# Reshaping a nanobody against a Bacillus helix-turn-helix domain

A lone phenylalanine, set in a loop between helices, is the most distinctive residue of the site examined here. It belongs to a helix-turn-helix domain-containing protein from the Bacillus cereus group, and the sequence used may represent just one domain. The binder was a nanobody (VHH).

Target sequence: MSKPVIKLRKVRIEKGFSQNELAKQAEVSQSHISEIESGIKNVGVEVLIKLATVLGVQITDLIGEEEEEEKDDLAE

Starting nanobody: QVQLQESGGGTVQPGGSLKLSCSAAPESFRRLAAVGWFRQAPGQEREFVAGIRLNVGLTYYADSVKGRFTISRDNAMNAVYLQMNSVKAEDTAVYYCAAQREPRGLSSPENYDYWGQGTQVTVSS

Predicted starting complex, target first:
Amino acid sequence: MSKPVIKLRKVRIEKGFSQNELAKQAEVSQSHISEIESGIKNVGVEVLIKLATVLGVQITDLIGEEEEEEKDDLAE
Amino acid sequence: QVQLQESGGGTVQPGGSLKLSCSAAPESFRRLAAVGWFRQAPGQEREFVAGIRLNVGLTYYADSVKGRFTISRDNAMNAVYLQMNSVKAEDTAVYYCAAQREPRGLSSPENYDYWGQGTQVTVSS
């Protein structure tokens, strides 16, 4: 159940940013934010650093190191 | 509990300058993630003016004040300042300092945990 994904939309909403505010603060275009959140484009490390800094998170919170889901399965 | 203290409000002529200060006790201040300034004119909703992320120094401004106002921090004084230059009549409002304990979007009032009591700025000829 794990795969790398970009978690930008989830983190942005949790931190209370609009796409426009995040774009302005990170000095990237709003269309670039939208494309990253839609999974259309890869994101470079420089942009990831800008986004993480503005959002107040670690880069790993954005690049899809998904935690394994624990199932409600008490028997192995 | 963080107590924010604003100062520096007053009356200023159009085109003039005024500097607002927001401070807190040193231990409270070092735990803050960000400080923002908001303003409210009578009959209006509270409006974002400027914000600063304290640990990285990143600043953000409302379009209406960009180029005229500067937000800054002073670690030694545990304070954040709003330098208001080239003021206009539309800048007349009560100015509020607000702070976040954890990093969130700077422009939305609901993202702020602590609020000052406000200081009046009046731009009059």

All structures and shifts in binding were computed, and none was checked by measurement. Each mutant was built on the best design so far, called the baseline, and compared with it. Changes were always in the nanobody, whose residues are numbered sequentially along the chain, not by an antibody scheme.

## The CDR3 loop and its CDR2 neighbor

The first mutant, R104Y+S107T, replaced a charged CDR3 side chain with an aromatic one and added a methyl group to a nearby serine. The starting design could not be placed reliably on the target, so neither old residue had known contacts. Per the model, binding moved downward. The mutant's position was uncertain too, leaving no structural explanation.

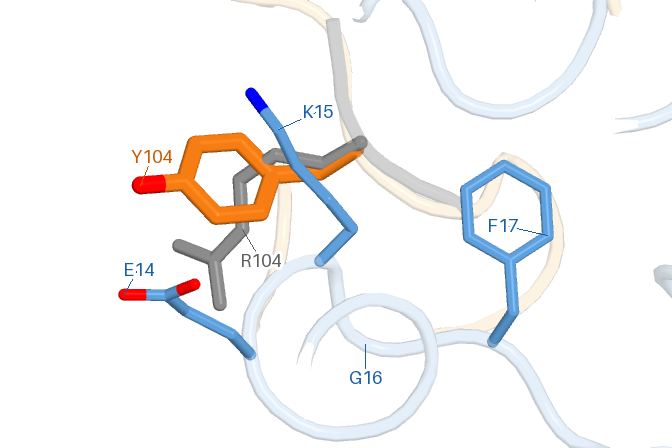
R104Y near target E14, K15, G16 and F17, with the old side chain in gray, the new one in orange and target residues in blue. Only one of the repeated predictions is pictured each time, with dashes for its possible hydrogen bonds; the text counts only contacts that most of the models share.

P103L+G105R exchanged the two CDR3 residues with the most unusual backbones, a rigid proline and a flexible glycine. Neither had an established partner. What the pair did was reduce predicted binding. No dependable complex emerged, so the two effects could not be separated.

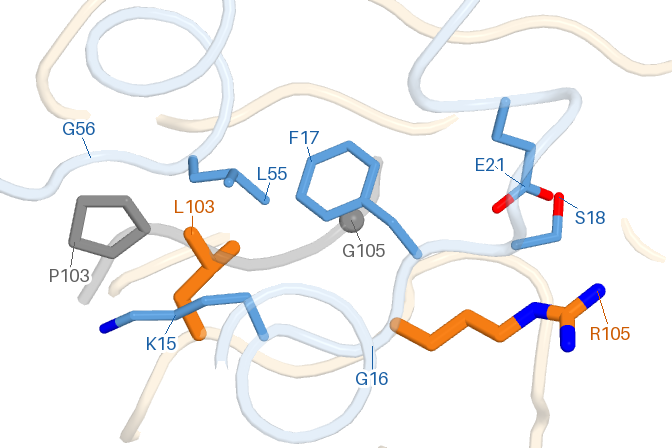
P103L and G105R near target K15, F17, E21 and L55.

Y60H+G105Y put a smaller ring in CDR2 and a large one in CDR3, again at positions without assigned contacts. Predicted binding to the target was reduced. The nanobody still lacked a settled placement from which to read a cause.

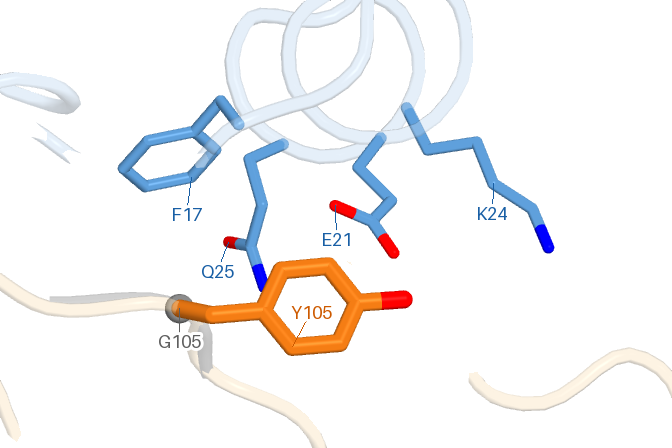
G105Y near target F17, E21, K24 and Q25, with the old binder overlaid on the new pose.

The nanobody was next changed by Y60I+E102Y, removing a CDR2 ring and replacing a CDR3 acid with tyrosine. What the old residues touched was unknown. Impaired binding followed in the prediction. The docking remained unresolved, and the starting design stayed the baseline.

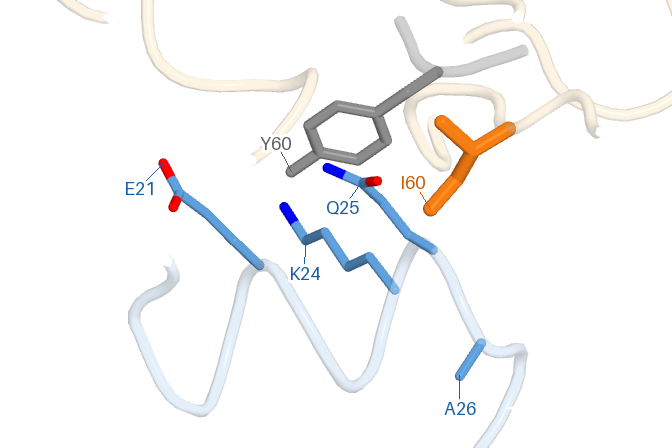
Y60I near target E21, K24, Q25 and A26.

P103I+R104K replaced the CDR3 proline with a branched hydrophobic residue and kept a positive charge next door. Neither old residue had a defined contact. According to the model, binding rose, and this mutant became the baseline.

A credible complex now appeared. Nanobody I103 made a backbone hydrogen bond to target K15 and rested against target G56, while nanobody K104 lay along target K15. Removing proline frees a backbone NH and relaxes the loop, which may have helped it settle. Two lysines can also meet through their hydrocarbon stems while holding their charges apart. Neither change was tested alone, so the credit belonged to the pair.

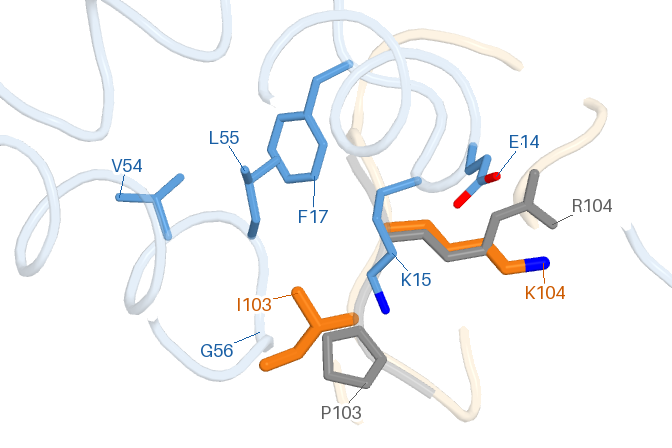
P103I and R104K near target K15, F17, L55 and G56.

L106M altered a CDR3 residue that was hydrogen-bonded through its backbone to target E21. Its effect was to boost predicted binding, and it was carried forward. M106 kept the same bond, so the contacts did not explain the gain. Methionine is unbranched and more flexible than leucine, and may simply have fitted more easily.

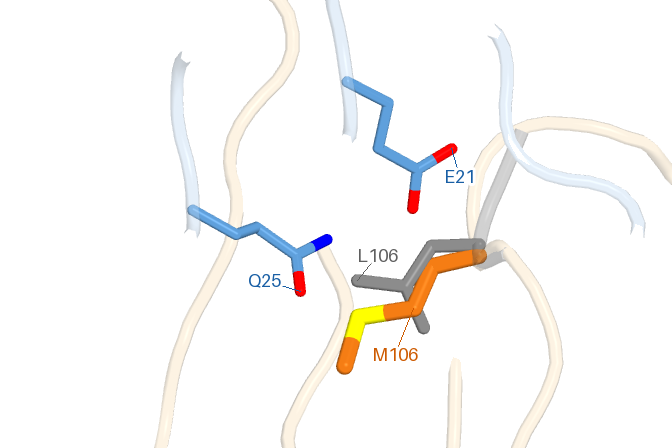
L106M beside target E21 and Q25.

## The helix ends and adjoining loops

R53G+I103L changed both loops. In CDR2, R53 had hydrogen-bonded to the backbone of target T53 and V54 and leaned on V54. In CDR3, I103 had bonded to target K15 and touched target G56. Binding in the model was sharply reduced, and the nanobody lost its defined placement. Glycine cannot reach the backbone groups at a helix end as arginine can, which offered one likely cause. The different branching of leucine may also have mattered.

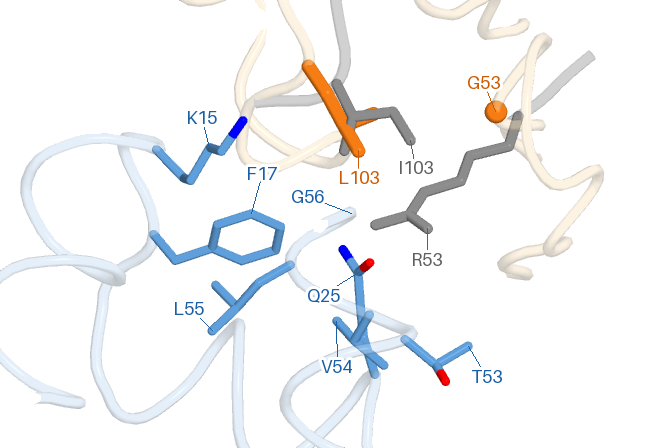
R53G and I103L near target K15, T53, V54, L55 and G56.

L58F enlarged a CDR2 side chain that sat against target Q25. What followed was an impairment of predicted binding. F58 still touched Q25 and found no additional partner. The contacts gave no clear reason, though a flat, rigid ring may have suited this spot less well than an aliphatic group.

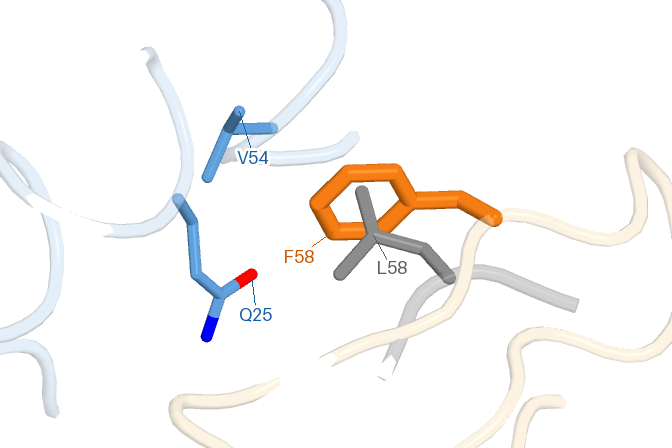
L58F beside target Q25 and V54.

I103S+K104D made one CDR3 residue small and polar and reversed the charge of the next. Both had contacted target K15, and I103 had also met target G56. Per the model, binding fell steeply, and no trustworthy complex remained. An aspartate near a lysine might look attractive, but both replacements were short and polar. Together they probably removed hydrocarbon surface that the loop needed for packing.

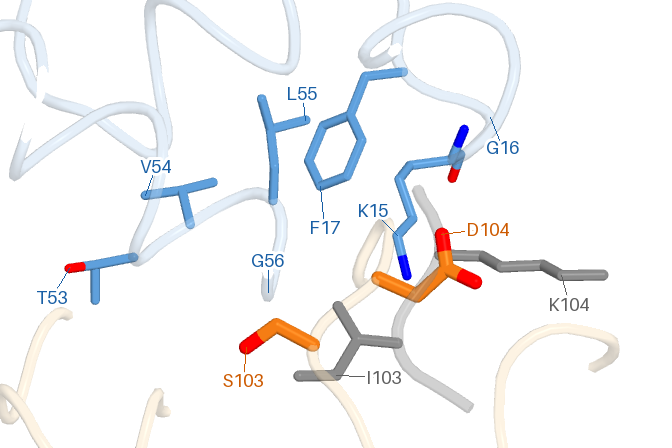
I103S and K104D near target K15, F17, L55 and G56.

G105R added a long, charged side chain to a CDR3 residue that had shared a backbone-to-backbone hydrogen bond with target K15. This greatly reduced predicted binding and left the orientation undetermined. Such a bond requires two main chains to approach closely. Glycine likely allowed this by taking up little room, or by adopting backbone angles that other residues resist.

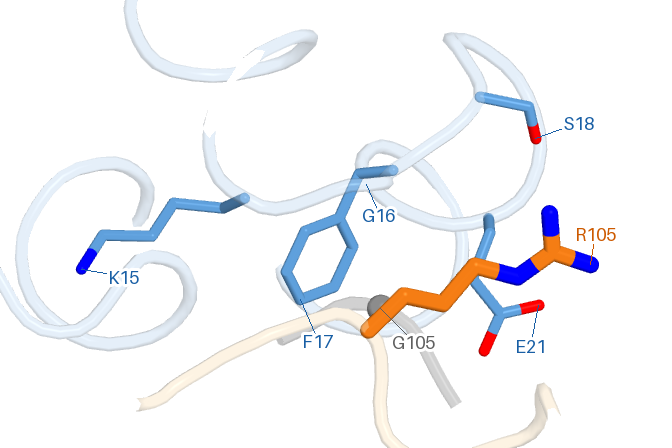
G105R near target K15, G16, F17 and E21.

## The helix bearing target E21, K24 and Q25

L58G+Y60E removed one CDR2 side chain and made another acidic. L58 had touched target Q25, while Y60 had lain across target E21, K24 and Q25. Predicted binding was much reduced, with no reliable arrangement of the two proteins. The pair gave up a good deal of packing surface and may have brought a negative charge close to target E21. Either could have contributed.

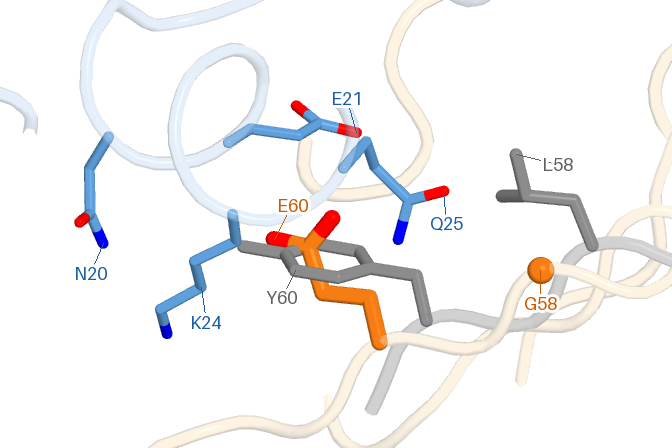
L58G and Y60E near target E21, K24 and Q25.

In CDR3, the nanobody was changed by G105K+S107N. G105 had bonded to the main chain of target K15, and S107 had made backbone and side-chain hydrogen bonds to target E21. A severe impairment of binding was predicted, and the docking became uncertain. Losing the glycine could have been enough, as G105R suggested, so little was learned about asparagine at 107.

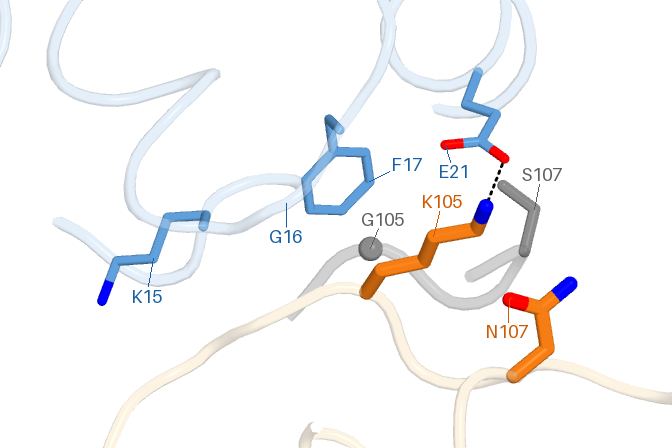
G105K and S107N near target K15, G16, F17 and E21.

Y60M replaced the CDR2 ring spanning target E21, K24 and Q25 with a flexible chain. The model moved binding downward. M60 still reached E21 and Q25 but not K24, and over in CDR3, I103 lost its backbone bond to target K15. These helix residues have polar tips on hydrocarbon stems, and a broad ring probably covered them best. The distant loss suggested that it also helped to position the whole nanobody.

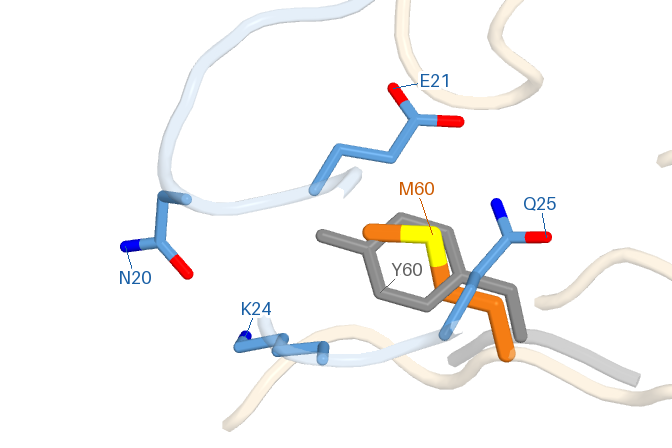
Y60M beside target N20, E21, K24 and Q25.

L58R+K104R put an arginine in each loop, where L58 had met target Q25 and K104 had met target K15. The pair cut predicted binding drastically. R58 only grazed target T53, and R104 merely brushed target E14, K15 and F17. Nanobody Y60 also came away from target E21 and K24. The bulky charged groups seemed to loosen the fit across the interface, though their shares could not be separated.

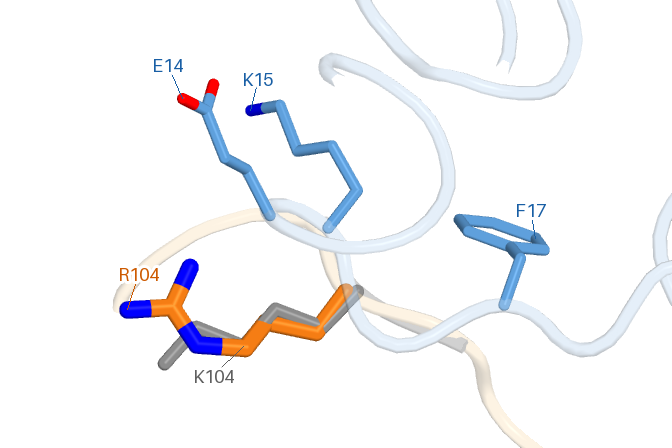
K104R near target E14, K15 and F17.

## Around target Q25, T53 and V54

R53Q+L58I changed two CDR2 residues. R53 had bonded to the backbone of target T53 and V54 and rested on V54, and L58 had touched only target Q25. Predicted binding was improved, and both changes entered the baseline.

Nanobody Q53 kept a hydrogen bond to the backbone of target V54, while I58 contacted target Q25, T53 and V54. Elsewhere, nanobody V56 gained contact with target T53, and I103 with target F17 and L55. S107 lost its backbone bond to target E21. A shorter polar residue and a differently branched hydrophobic one may together have let the nanobody sit closer, with the extra packing outweighing the lost bonds.

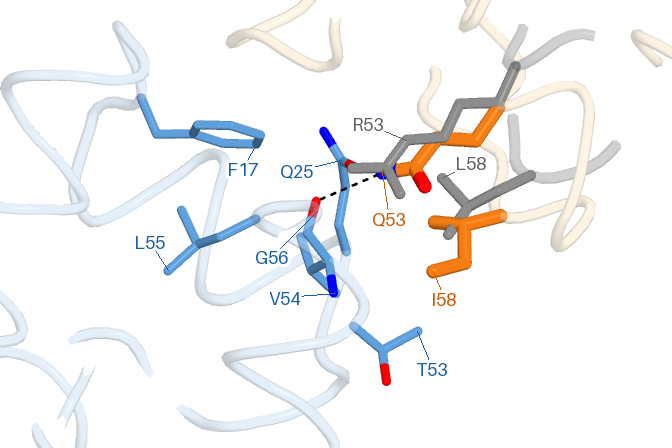
R53Q and L58I among target F17, Q25, T53, V54 and L55.

Y60Q placed an amide where the CDR2 tyrosine had covered target E21, K24 and Q25. What followed in the model was a major impairment of binding. Q60 touched E21 and hydrogen-bonded to Q25, and nanobody S107 regained its backbone bond to target E21. However, position 60 no longer reached target K24, nanobody V56 left target T53, and nanobody M106 lost a contact it had with target Q25. The added bonds apparently could not repay the lost packing, perhaps because exposed polar groups bond about as well to water.

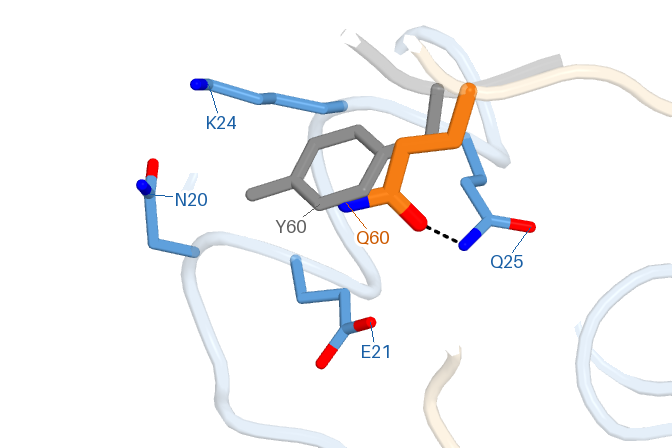
Y60Q beside target N20, E21, K24 and Q25.

## CDR3 and CDR2 on either side of target Q25

G105H+S107R enlarged two small CDR3 residues. G105 had held the backbone bond with target K15, and S107 a hydrogen bond to target E21. Per the model, binding dropped a long way, and the complex could no longer be placed with confidence. Arginine could in principle pair with E21, but any such benefit was probably overwhelmed by crowding or strain in the loop.

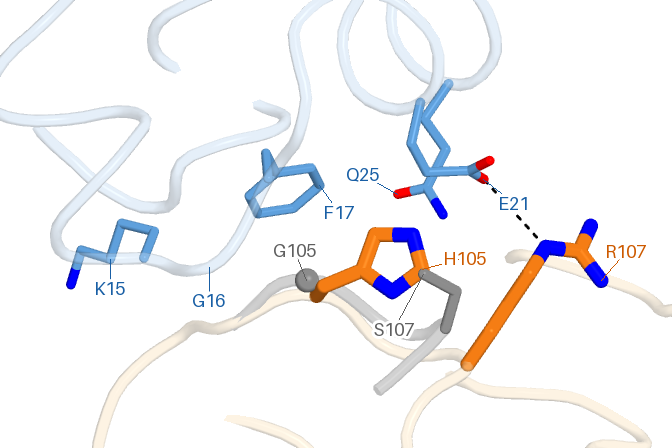
G105H and S107R near target K15, F17, E21 and Q25.

G105M put a neutral, flexible side chain on the CDR3 residue bonded to the main chain of target K15. It strongly reduced predicted binding, again leaving no dependable placement. Because uncharged methionine fared as badly as arginine, size or backbone geometry was a likelier cause than charge.

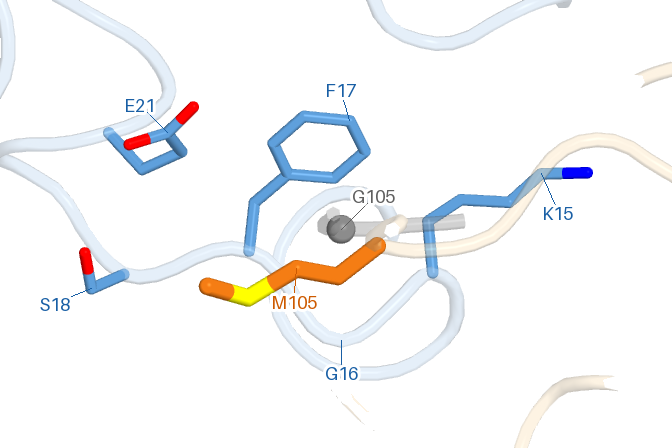
G105M near target K15, G16, F17 and E21.

I58R exchanged the compact CDR2 side chain touching target Q25, T53 and V54 for a long, charged one. Computed binding was heavily reduced. R58 hydrogen-bonded to the backbone of target Q25 and still touched Q25 and V54, but not T53. As with Y60Q, nanobody S107 regained its backbone bond to target E21, while V56 parted from target T53 and M106 from target Q25. Once more, trading close packing for hydrogen bonds appeared to be a poor exchange.

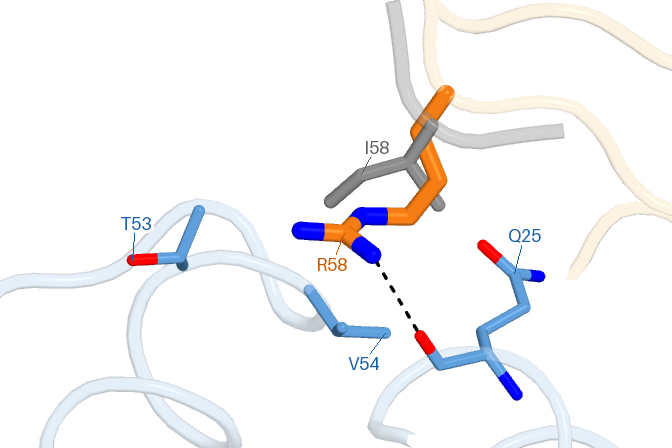
I58R beside target Q25, T53 and V54.

## The interface as a whole

The best design carried R53Q+L58I+P103I+R104K+L106M. It was predicted to bind far better than the starting nanobody, and its interface was modelled with confidence.

Final nanobody: QVQLQESGGGTVQPGGSLKLSCSAAPESFRRLAAVGWFRQAPGQEREFVAGIQLNVGITYYADSVKGRFTISRDNAMNAVYLQMNSVKAEDTAVYYCAAQREIKGMSSPENYDYWGQGTQVTVSS

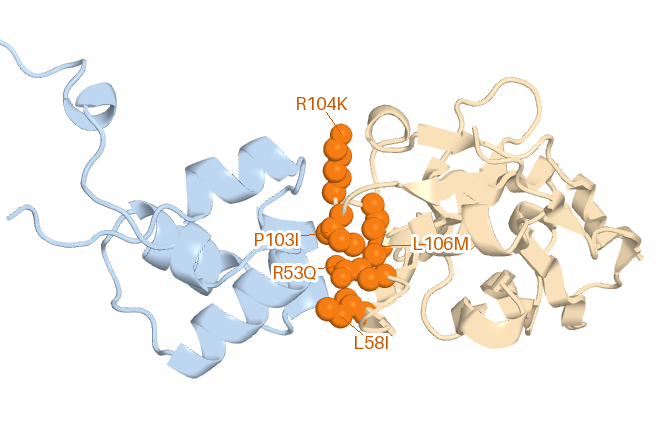
The whole final complex, with the target in pale blue, the nanobody in pale orange and the side chains that differ from the start as orange spheres.

The predictions favored a CDR3 that lay close against the target loop around F17. At nanobody position 103 they favored isoleucine, which reached target F17, L55 and G56 and bonded through its backbone to target K15. They paired it with lysine at 104 and glycine at 105, whose main chain also bonded to target K15. Flexible methionine at 106 and small, polar serine at 107 engaged target E21, while nanobody N111 bonded to the backbone of target G16.

In CDR2, the predictions favored tyrosine at 60 to cover target E21, K24 and Q25, and a compact hydrophobic residue at 58 to bridge target Q25, T53 and V54. Glutamine at 53 supplied a hydrogen bond to the backbone of target V54, and valine at 56 leaned on target T53. The preferences at 53, 58, 103 and 104 rested partly on paired changes.

The predictions argued against bulky side chains at 105, against losing the ring at 60, against arginine or phenylalanine at 58, and against making 103 and 104 both short and polar. Above all, they disfavored giving up snug packing to gain a hydrogen bond.